# An antibody on the helical face of a YCII-related domain

Let's begin with the surface our antibody covers. The target is a bacterial YCII-related domain-containing protein, and the site runs along one main helix, with a shorter helix on one side and a strand and loop on the other.

Here is the target: MSICIDFFYFMKNDPDKIREVVPAHIAYWKNNNFEKYIGGPFADRSGGLISFEAMGLADATAIIEKDPFIVHGLIAEKWIKEWMPEK

And here is our starting Fv: VH: EVQLVQSGAEVKKPGASVKVSCKASGYTFTLHIIHWVRQAPGQGLEWIGGILPYDGTAKYRQKFQGRVTMTADTSTSTVYMELSSLRSEDTAVYYCARQDYIWEGDYLFLTIAVWGQGTLVTVSS VL: DVQVTQSPSSLSASVGDRVTITCRSSQSVKNSKGYNVLSWYLHKPGKAPQLLIYEASRRFSGVPDRFSGSGSGTDFTLTISSLQPEDFATYYCMQILYEPITFGQGTKVEIK

Folding the sequences together gives this model.
């Protein structure tokens, strides 16, 4: 049974490296077609929110840890939470 | 300078396979999708698929699904497109092209600006 | 799939003429931020496609200012304000918002 995951994050202050890595970050989430994916940056681009379904928190964490932003060390803070949205 | 350099022309018989290479230089190879686009004689441009070298994930246009495979070799900064079960209608010039992201202030614009020189594949008896 | 249809399929014009090519997509190519993910290309035989316009109206670096783009959503126009001899080519619009990426069928511009 899958669960809904929210990945909420803030970026380090490294704008040149972030701009270089953004294309791969976008492509990673687009190409892998994760179930019920929705995501994007905050309006001020200080970070972003990604929501998707995974088979559990461990599964979600493994998916998130492959994000190019994380692999390139560009995340300052993040939270990964199971989200139980109300109808 | 960002460049994509493709392998040379190929002549193949129906039923064979062809593997076209695209060597990238001048940028971080893993960070951009490489698309493949072809043009048959007298026809327009047709997208075949694309690959992200970061993790090797590829997506293909439905009509090519099952006949096309795209791979990336990060050690040589080279993408490959293999098309199998060739037919005469697969005769075309095949282009690789890099997905480009153009920053203007805080805005990111998506396009394709850098193309390889093209590879003619001829399928004939 | 998002179909992209160009008009006309071909045209003949004289040097100095204003040329207008239209592109219509079967659904909006405007992304969630309001940007039109549509590009225009020039393609000559034996050459790679050359980007002219991206985001419907932004001229790519090094493209002469006689080339301009306009439109939004589903309806787009490429204008060549004063046709030059080197502008003999086939022109394509392309959307890259949706997969599969789709091109218009092309517009062949012939110089009289």
């Amino acid at each position: 049974m899958s669960i809904c995951i929210d990945f909420f994050y803030f970026m380090k202050n490294d704008p040149d490296k972030i701009r270089e890595v953004v294309p791969a970050h976008i492509a990673y989430w687009k190409n892998n077609n994760f179930e019920k994916y929705i995501g994007g940056p905050f309006a001020d681009r200080s970070g972003g929110l990604i929501s998707f379904e995974a088979m559990g928190l461990a599964d979600a964490t493994a998916i998130i840890e492959k994000d190019p932003f994380i692999v390139h060390g560009l995340i300052a803070e993040k939270w990964i939470k199971e989200w139980m949205p109300e109808k | 300078e960002v460049q994509l350099v493709q392998s040379g022309a190929e002549v193949k018989k129906p039923g064979a396979s062809v593997k076209v290479s695209c060597k990238a230089s001048g940028y971080t190879f893993t960070l951009h999708i490489i698309h493949w686009v072809r043009q048959a004689p007298g026809q327009g441009l047709e997208w075949i698929g694309g690959i992200l070298p970061y993790d090797g994930t590829a997506k293909y246009r439905q009509k090519f699904q099952g006949r096309v495979t795209m791979t990336a070799d990060t050690s040589t900064s080279t993408v490959y497109m293999e098309l199998s079960s060739l037919r005469s209608e697969d005769t075309a010039v095949y282009y690789c092209a890099r997905q480009d992201y153009i920053w203007e202030g805080d805005y990111l614009f998506l396009t394709i600006a850098v193309w390889g020189q093209g590879t003619l594949v001829t399928v004939s008896s | 799939d998002v179909q992209v249809t160009q008009s006309p399929s071909s045209l003949s014009a004289s040097v100095g003429d204003r040329v207008t090519i239209t592109c219509r997509s079967s659904q909006s190519v405007k992304n969630s931020k309001g940007y039109n993910v549509l590009s225009w290309y020039l393609h000559k035989p034996g050459k790679a496609p050359q980007l002219l316009i991206y985001e419907a109206s932004r001229r790519f670096s090094g493209v002469p200012d006689r080339f301009s783009g306009s439109g939004s959503g589903t309806d787009f126009t490429l204008t060549i304000s004063s046709l030059q001899p080197e502008d003999f080519a086939t022109y394509y619009c392309m959307q890259i918002l949706y997969e599969p990426i789709t091109f218009g069928q092309g517009t062949k511009v012939e110089i009289k």

All the structures and binding effects here are computed, and none is measured. Binder residues carry HC or LC, for heavy or light chain, and unlabelled residues are the target's. Numbering is sequential along each chain. Each variant is built on, and compared with, the best design so far, the current lead.

## The main helix and its flanks

With phenylalanine in place of HC Leu31 and glutamate in place of HC Gln99, the modelled complex seems more tightly bound. The leucine lies against Glu20, Val21 and Ala24, and the larger ring keeps that packing while reaching His72. The glutamine has no regular partner, whereas the glutamate takes over the salt bridge to Lys30 from LC Glu99. Either mutation could be helping, and both enter the current lead.

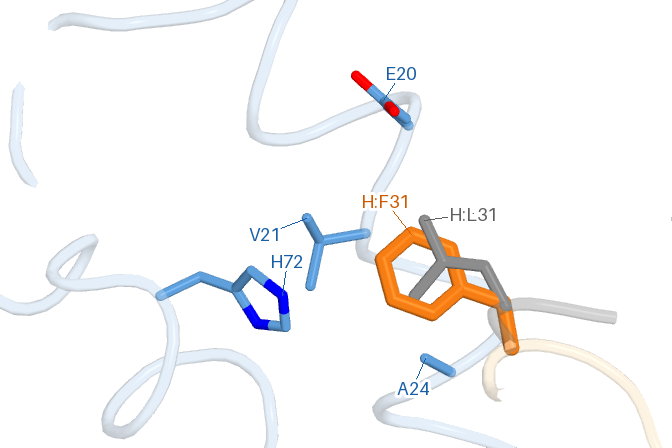
Phenylalanine in place of HC Leu31 beside Glu20, Val21, Ala24 and His72, with the old side chain gray, the new one orange and target residues blue. These views use one predicted model apiece and draw its polar contacts as dashes; only those that persist from model to model count as bonds in the text.

Bearing valine in place of HC Phe31 and leucine in place of HC Ala58, the binder is predicted to bind much less strongly. No reliable pose emerges. Valine may be too short to span Glu20 to His72, and leucine may crowd a spot where alanine only grazes Asn31. We keep the current lead.

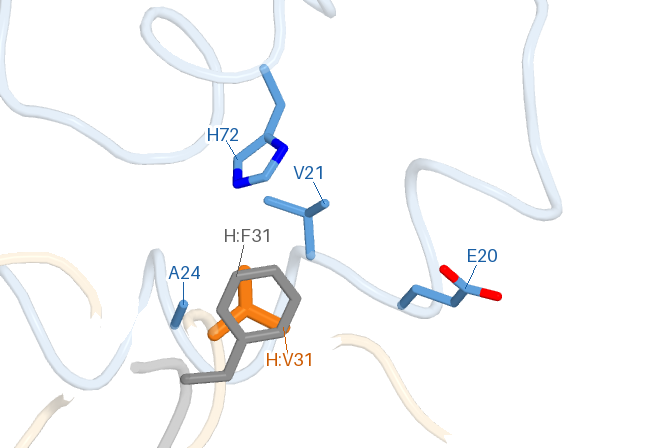
Valine in place of HC Phe31, with Glu20, Val21, Ala24 and His72.

Aspartate in place of HC Tyr107, together with phenylalanine in place of LC Lys33, appears to improve predicted binding. Neither residue at HC 107 makes a lasting contact. The lysine makes none either, but the new ring settles against Pro41 and Arg45, plausibly a better neighbour for arginine than another positive charge. HC Asp106 also gains a salt bridge to Arg19. We carry both mutations forward.

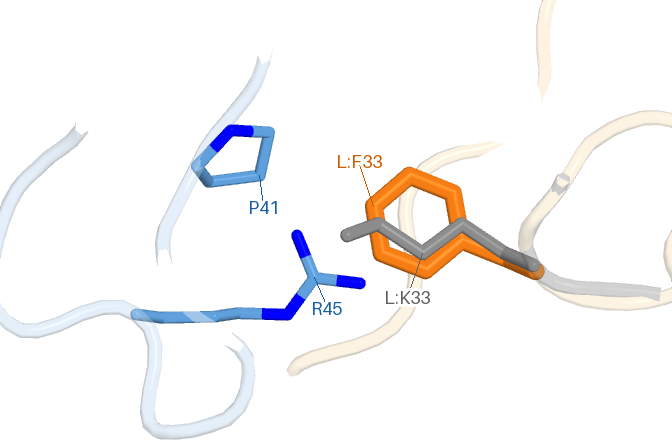
Phenylalanine in place of LC Lys33, with Pro41 and Arg45, the old binder laid onto the new pose.

Now, when it comes to asparagine in place of HC Glu99 and glutamine in place of HC Asp106, predicted binding stays about where it is. The salt bridges to Lys30 and Arg19 disappear, and the binder sits differently, with the asparagine hydrogen-bonding to Thr61 and the glutamine brushing Lys66. That shift obscures what the bridges are worth in the original pose. Neither mutation is kept.

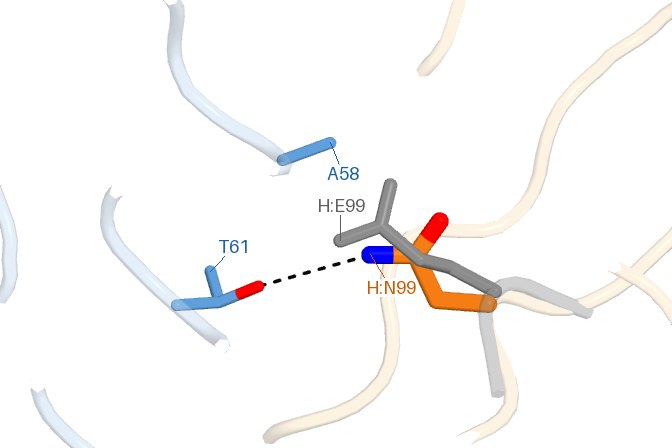
Asparagine in place of HC Glu99, with the target's Ala58 and Thr61, the old binder laid onto the new pose.

With arginine in place of HC Glu99 and valine in place of LC Phe33, the modelled complex seems far more loosely bound. The binder's placement becomes uncertain. Arginine would face Lys30 with a like charge, and valine offers Pro41 and Arg45 less surface, so either could be responsible.

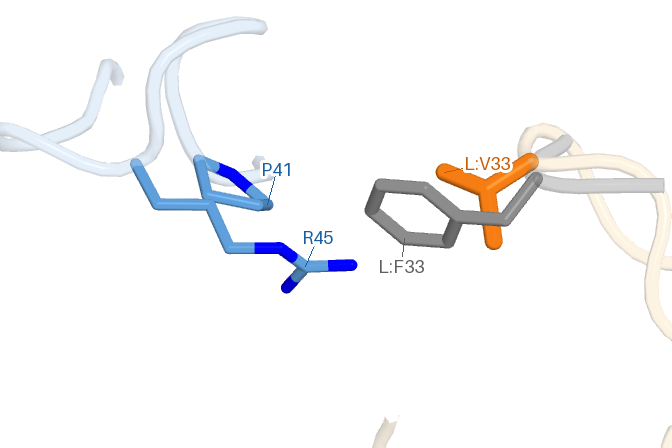
Valine in place of LC Phe33, with Pro41 and Arg45, the variant laid onto the earlier pose.

## Around CDR-H2

Bearing valine in place of HC Gly50 and tryptophan in place of HC Leu52, the binder is expected to bind far less strongly. The glycine has no stable contact, and the leucine rests on Ala27 and Tyr28. The variant finds no convincing pose, perhaps because this much bulk cannot fit against the helix.

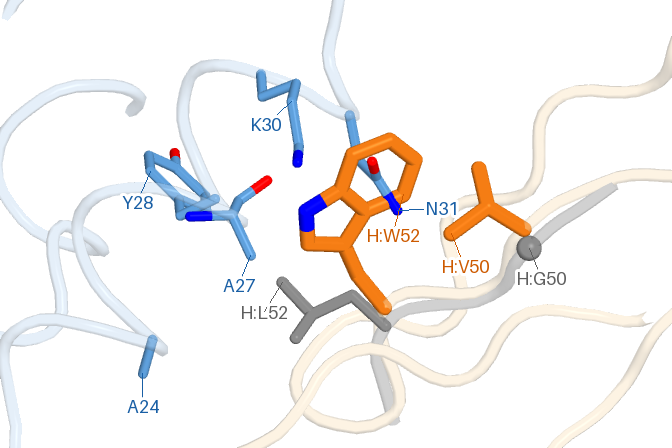
Tryptophan in place of HC Leu52 and valine in place of HC Gly50, laid onto the earlier pose near Ala27, Tyr28 and Asn31.

Threonine in place of HC Gly50, along with valine in place of HC Tyr54, appears to impair computed binding. Threonine adds a hydrogen bond to Asn31. But the tyrosine packs against Tyr28 and Pro68 and hydrogen-bonds to the Lys66 backbone, while valine hardly reaches Tyr28. CDR-H1 also loses contacts with Glu20 and Val21. The gains around Asn31 and Asn32 apparently cannot compensate.

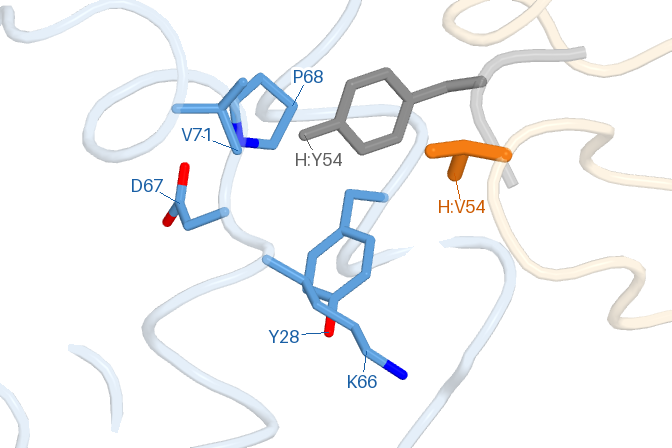
Valine in place of HC Tyr54, near Tyr28, Lys66 and Pro68.

When it comes to tryptophan in place of HC Lys59 and glutamate in place of HC Trp103, predicted binding gets much worse. In the current lead, the lysine hydrogen-bonds to the Lys30 backbone and leans on Asn31, while HC Trp103 covers Arg19 and Val22. Disturbing the hold on both ends of the helix may be why no dependable pose remains.

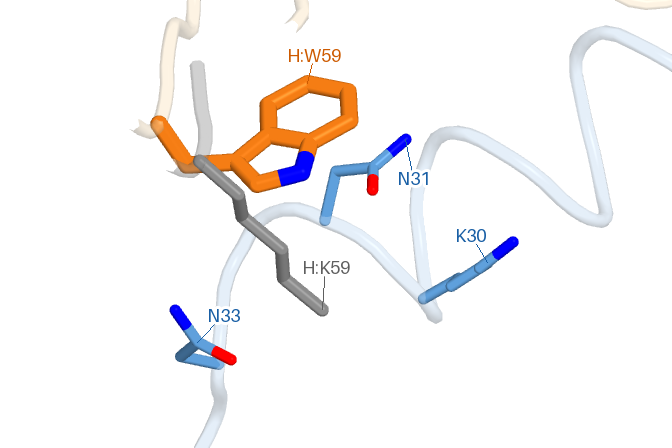
Tryptophan in place of HC Lys59, with Lys30, Asn31 and Asn33.

## The aromatic contacts along the helices

With isoleucine in place of HC Phe31 and arginine in place of HC Tyr101, the computed complex seems much more loosely bound. Its geometry is unresolved. Branched isoleucine may fit poorly where the ring meets Val21 and His72, and charged arginine seems ill suited to the tyrosine's nonpolar partners, Pro23 and Ile26.

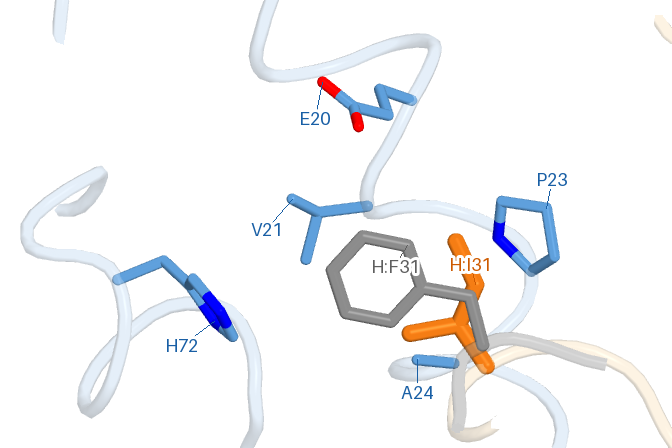
Isoleucine in place of HC Phe31, laid onto the earlier pose near Glu20, Val21, Ala24 and His72.

Bearing glycine in place of HC Tyr54 and serine in place of LC Glu99, the binder is predicted to bind less strongly. Glycine gives up Tyr28, Pro68 and Lys66, and CDR-H1 again sheds contacts, including the hydrogen bond from HC Thr28 to Glu20. Serine forfeits only a glancing touch on Lys30, so the missing tyrosine is the likelier cause.

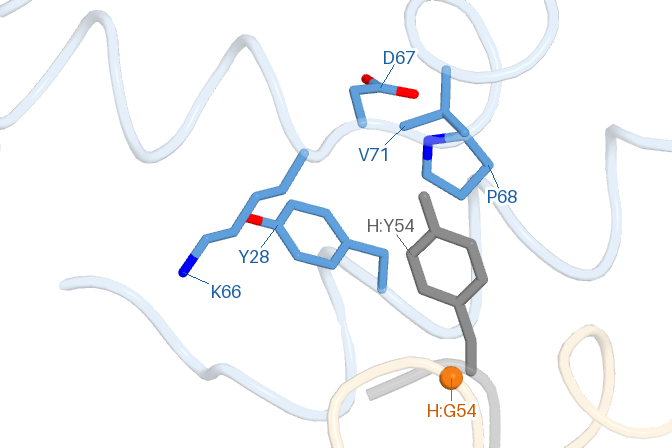
Glycine in place of HC Tyr54, near Tyr28, Lys66 and Pro68.

Valine in place of HC Tyr54, this time with glutamine in place of LC Phe33, appears to impair predicted binding severely. Neither new side chain engages the target, so the ring contacts at Tyr28 and Pro68 and at Pro41 and Arg45 vanish together. The drop exceeds that of the earlier HC Val54 variant, suggesting that the LC ring matters, although that variant also carries HC Thr50.

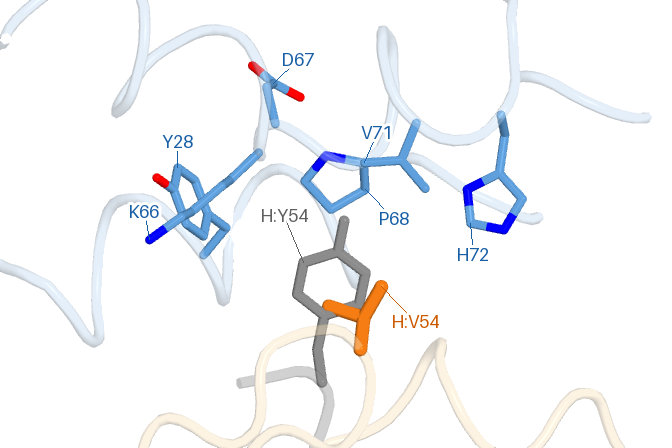
Valine in place of HC Tyr54, near Tyr28, Lys66, Pro68 and His72.

## The His72 and Arg45 edges

Now, when it comes to histidine in place of HC Phe31 and proline in place of HC Leu108, predicted binding gets much better. Histidine preserves the contacts with Glu20, Val21 and Ala24, and its polar ring hydrogen-bonds to His72. Where leucine skims Val22 and Ile26, proline sits against Arg45. HC Asp107 now forms a salt bridge with that arginine, and LC Phe33 reaches Ala43. Proline's rigidity may hold the loop in a helpful shape. This variant becomes the current lead.

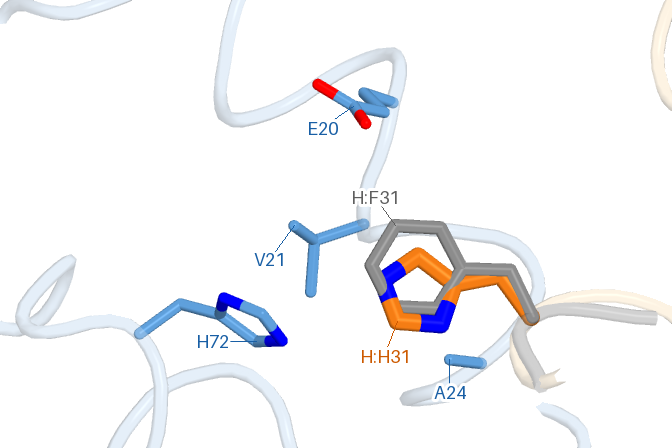
Histidine in place of HC Phe31, with Glu20, Val21, Ala24 and His72.

With aspartate in place of HC His31 and serine in place of LC Phe33, the modelled complex seems far more loosely bound. We get no trustworthy pose. Aspartate would put a negative charge beside Glu20, and serine is probably too small to cover Pro41, Ala43 and Arg45.

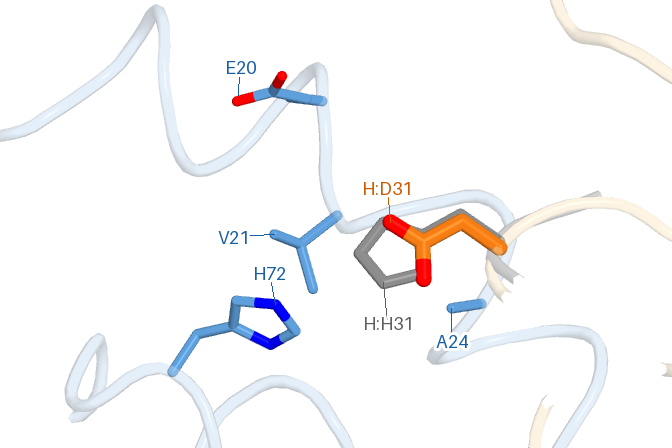
Aspartate in place of HC His31, with Glu20, Val21, Ala24 and His72.

Bearing tyrosine in place of HC Ile33 and lysine in place of LC Phe33, the binder is expected to bind much less strongly. It cannot be placed reliably. Lysine removes the ring and restores a positive charge near Arg45. Yet the starting design docks with that lysine, so tyrosine may add trouble by overfilling the isoleucine's space against Ala27.

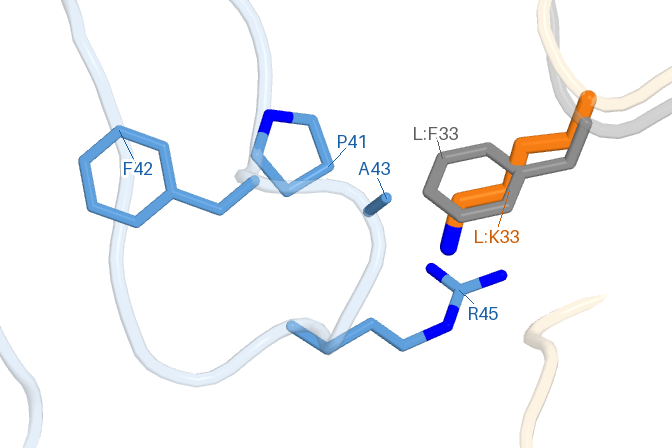
Lysine in place of LC Phe33, laid onto the earlier pose near Pro41, Phe42, Ala43 and Arg45.

Phenylalanine in place of HC His31, with isoleucine in place of LC Glu99, appears to have essentially no effect on computed binding. Phenylalanine trades the hydrogen bond to His72 for packing, and isoleucine loses a faint contact with Lys30. Either ring seems to serve, which hints that HC Pro108 drives the earlier gain, though no variant isolates it. The current lead stands.

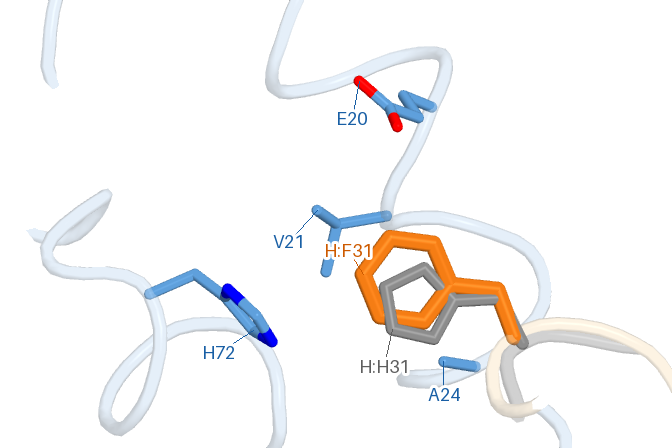
Phenylalanine in place of HC His31, with Glu20, Val21, Ala24 and His72.

As for glutamine in place of HC Pro108 and glycine in place of LC Phe33, predicted binding gets far worse. Glutamine only brushes Val22, Ile26 and Arg45, and glycine leaves Pro41, Ala43 and Arg45 without the ring. Losing the packing around that arginine from both chains is a likely explanation.

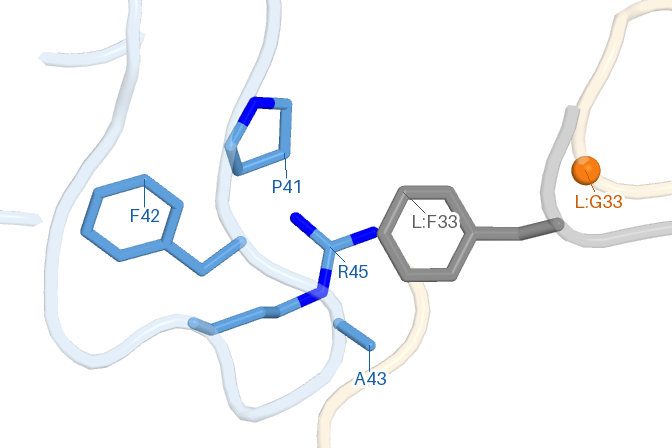
Glycine in place of LC Phe33, with Pro41, Phe42, Ala43 and Arg45.

## The whole interface

The best design overall carries HC His31, HC Glu99, HC Asp107, HC Pro108 and LC Phe33. Its interface is confidently modelled, and its predicted binding is far better than the starting design's.

Here is its sequence: VH: EVQLVQSGAEVKKPGASVKVSCKASGYTFTHHIIHWVRQAPGQGLEWIGGILPYDGTAKYRQKFQGRVTMTADTSTSTVYMELSSLRSEDTAVYYCAREDYIWEGDDPFLTIAVWGQGTLVTVSS VL: DVQVTQSPSSLSASVGDRVTITCRSSQSVKNSFGYNVLSWYLHKPGKAPQLLIYEASRRFSGVPDRFSGSGSGTDFTLTISSLQPEDFATYYCMQILYEPITFGQGTKVEIK

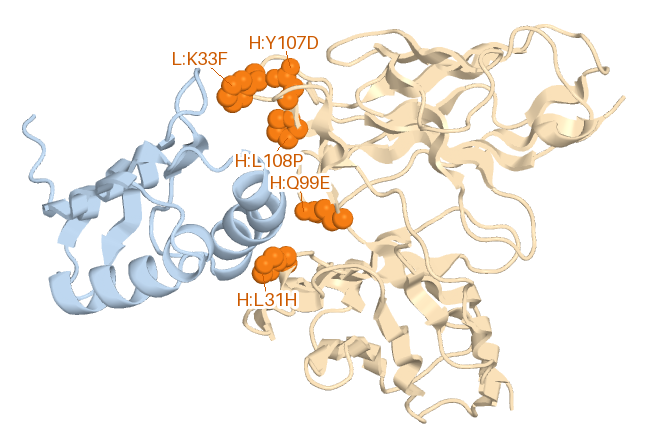
The final complex, target pale blue and binder pale orange, with side chains that differ from the start as orange spheres.

So what does this target want? The mutations come in pairs, so individual credit remains an inference. The predictions favor histidine or phenylalanine at HC 31, between the main helix and His72, and tyrosine at HC 54, reaching Tyr28, Pro68 and the Lys66 backbone. Around Arg45, they favor phenylalanine at LC 33 and proline at HC 108.

In this pose they also favor acidic side chains at HC 99, HC 106 and HC 107, facing Lys30, Arg19 and Arg45, although a differently docked variant does about as well without the first two. HC Tyr101, HC Trp103 and HC Lys59 seem worth keeping along the helix.

The predictions disfavor variants with valine, isoleucine or aspartate at HC 31, bulkier residues over Ala27, positive charges at HC 99 or LC 33, or small or polar replacements for the rings at HC 54 and LC 33.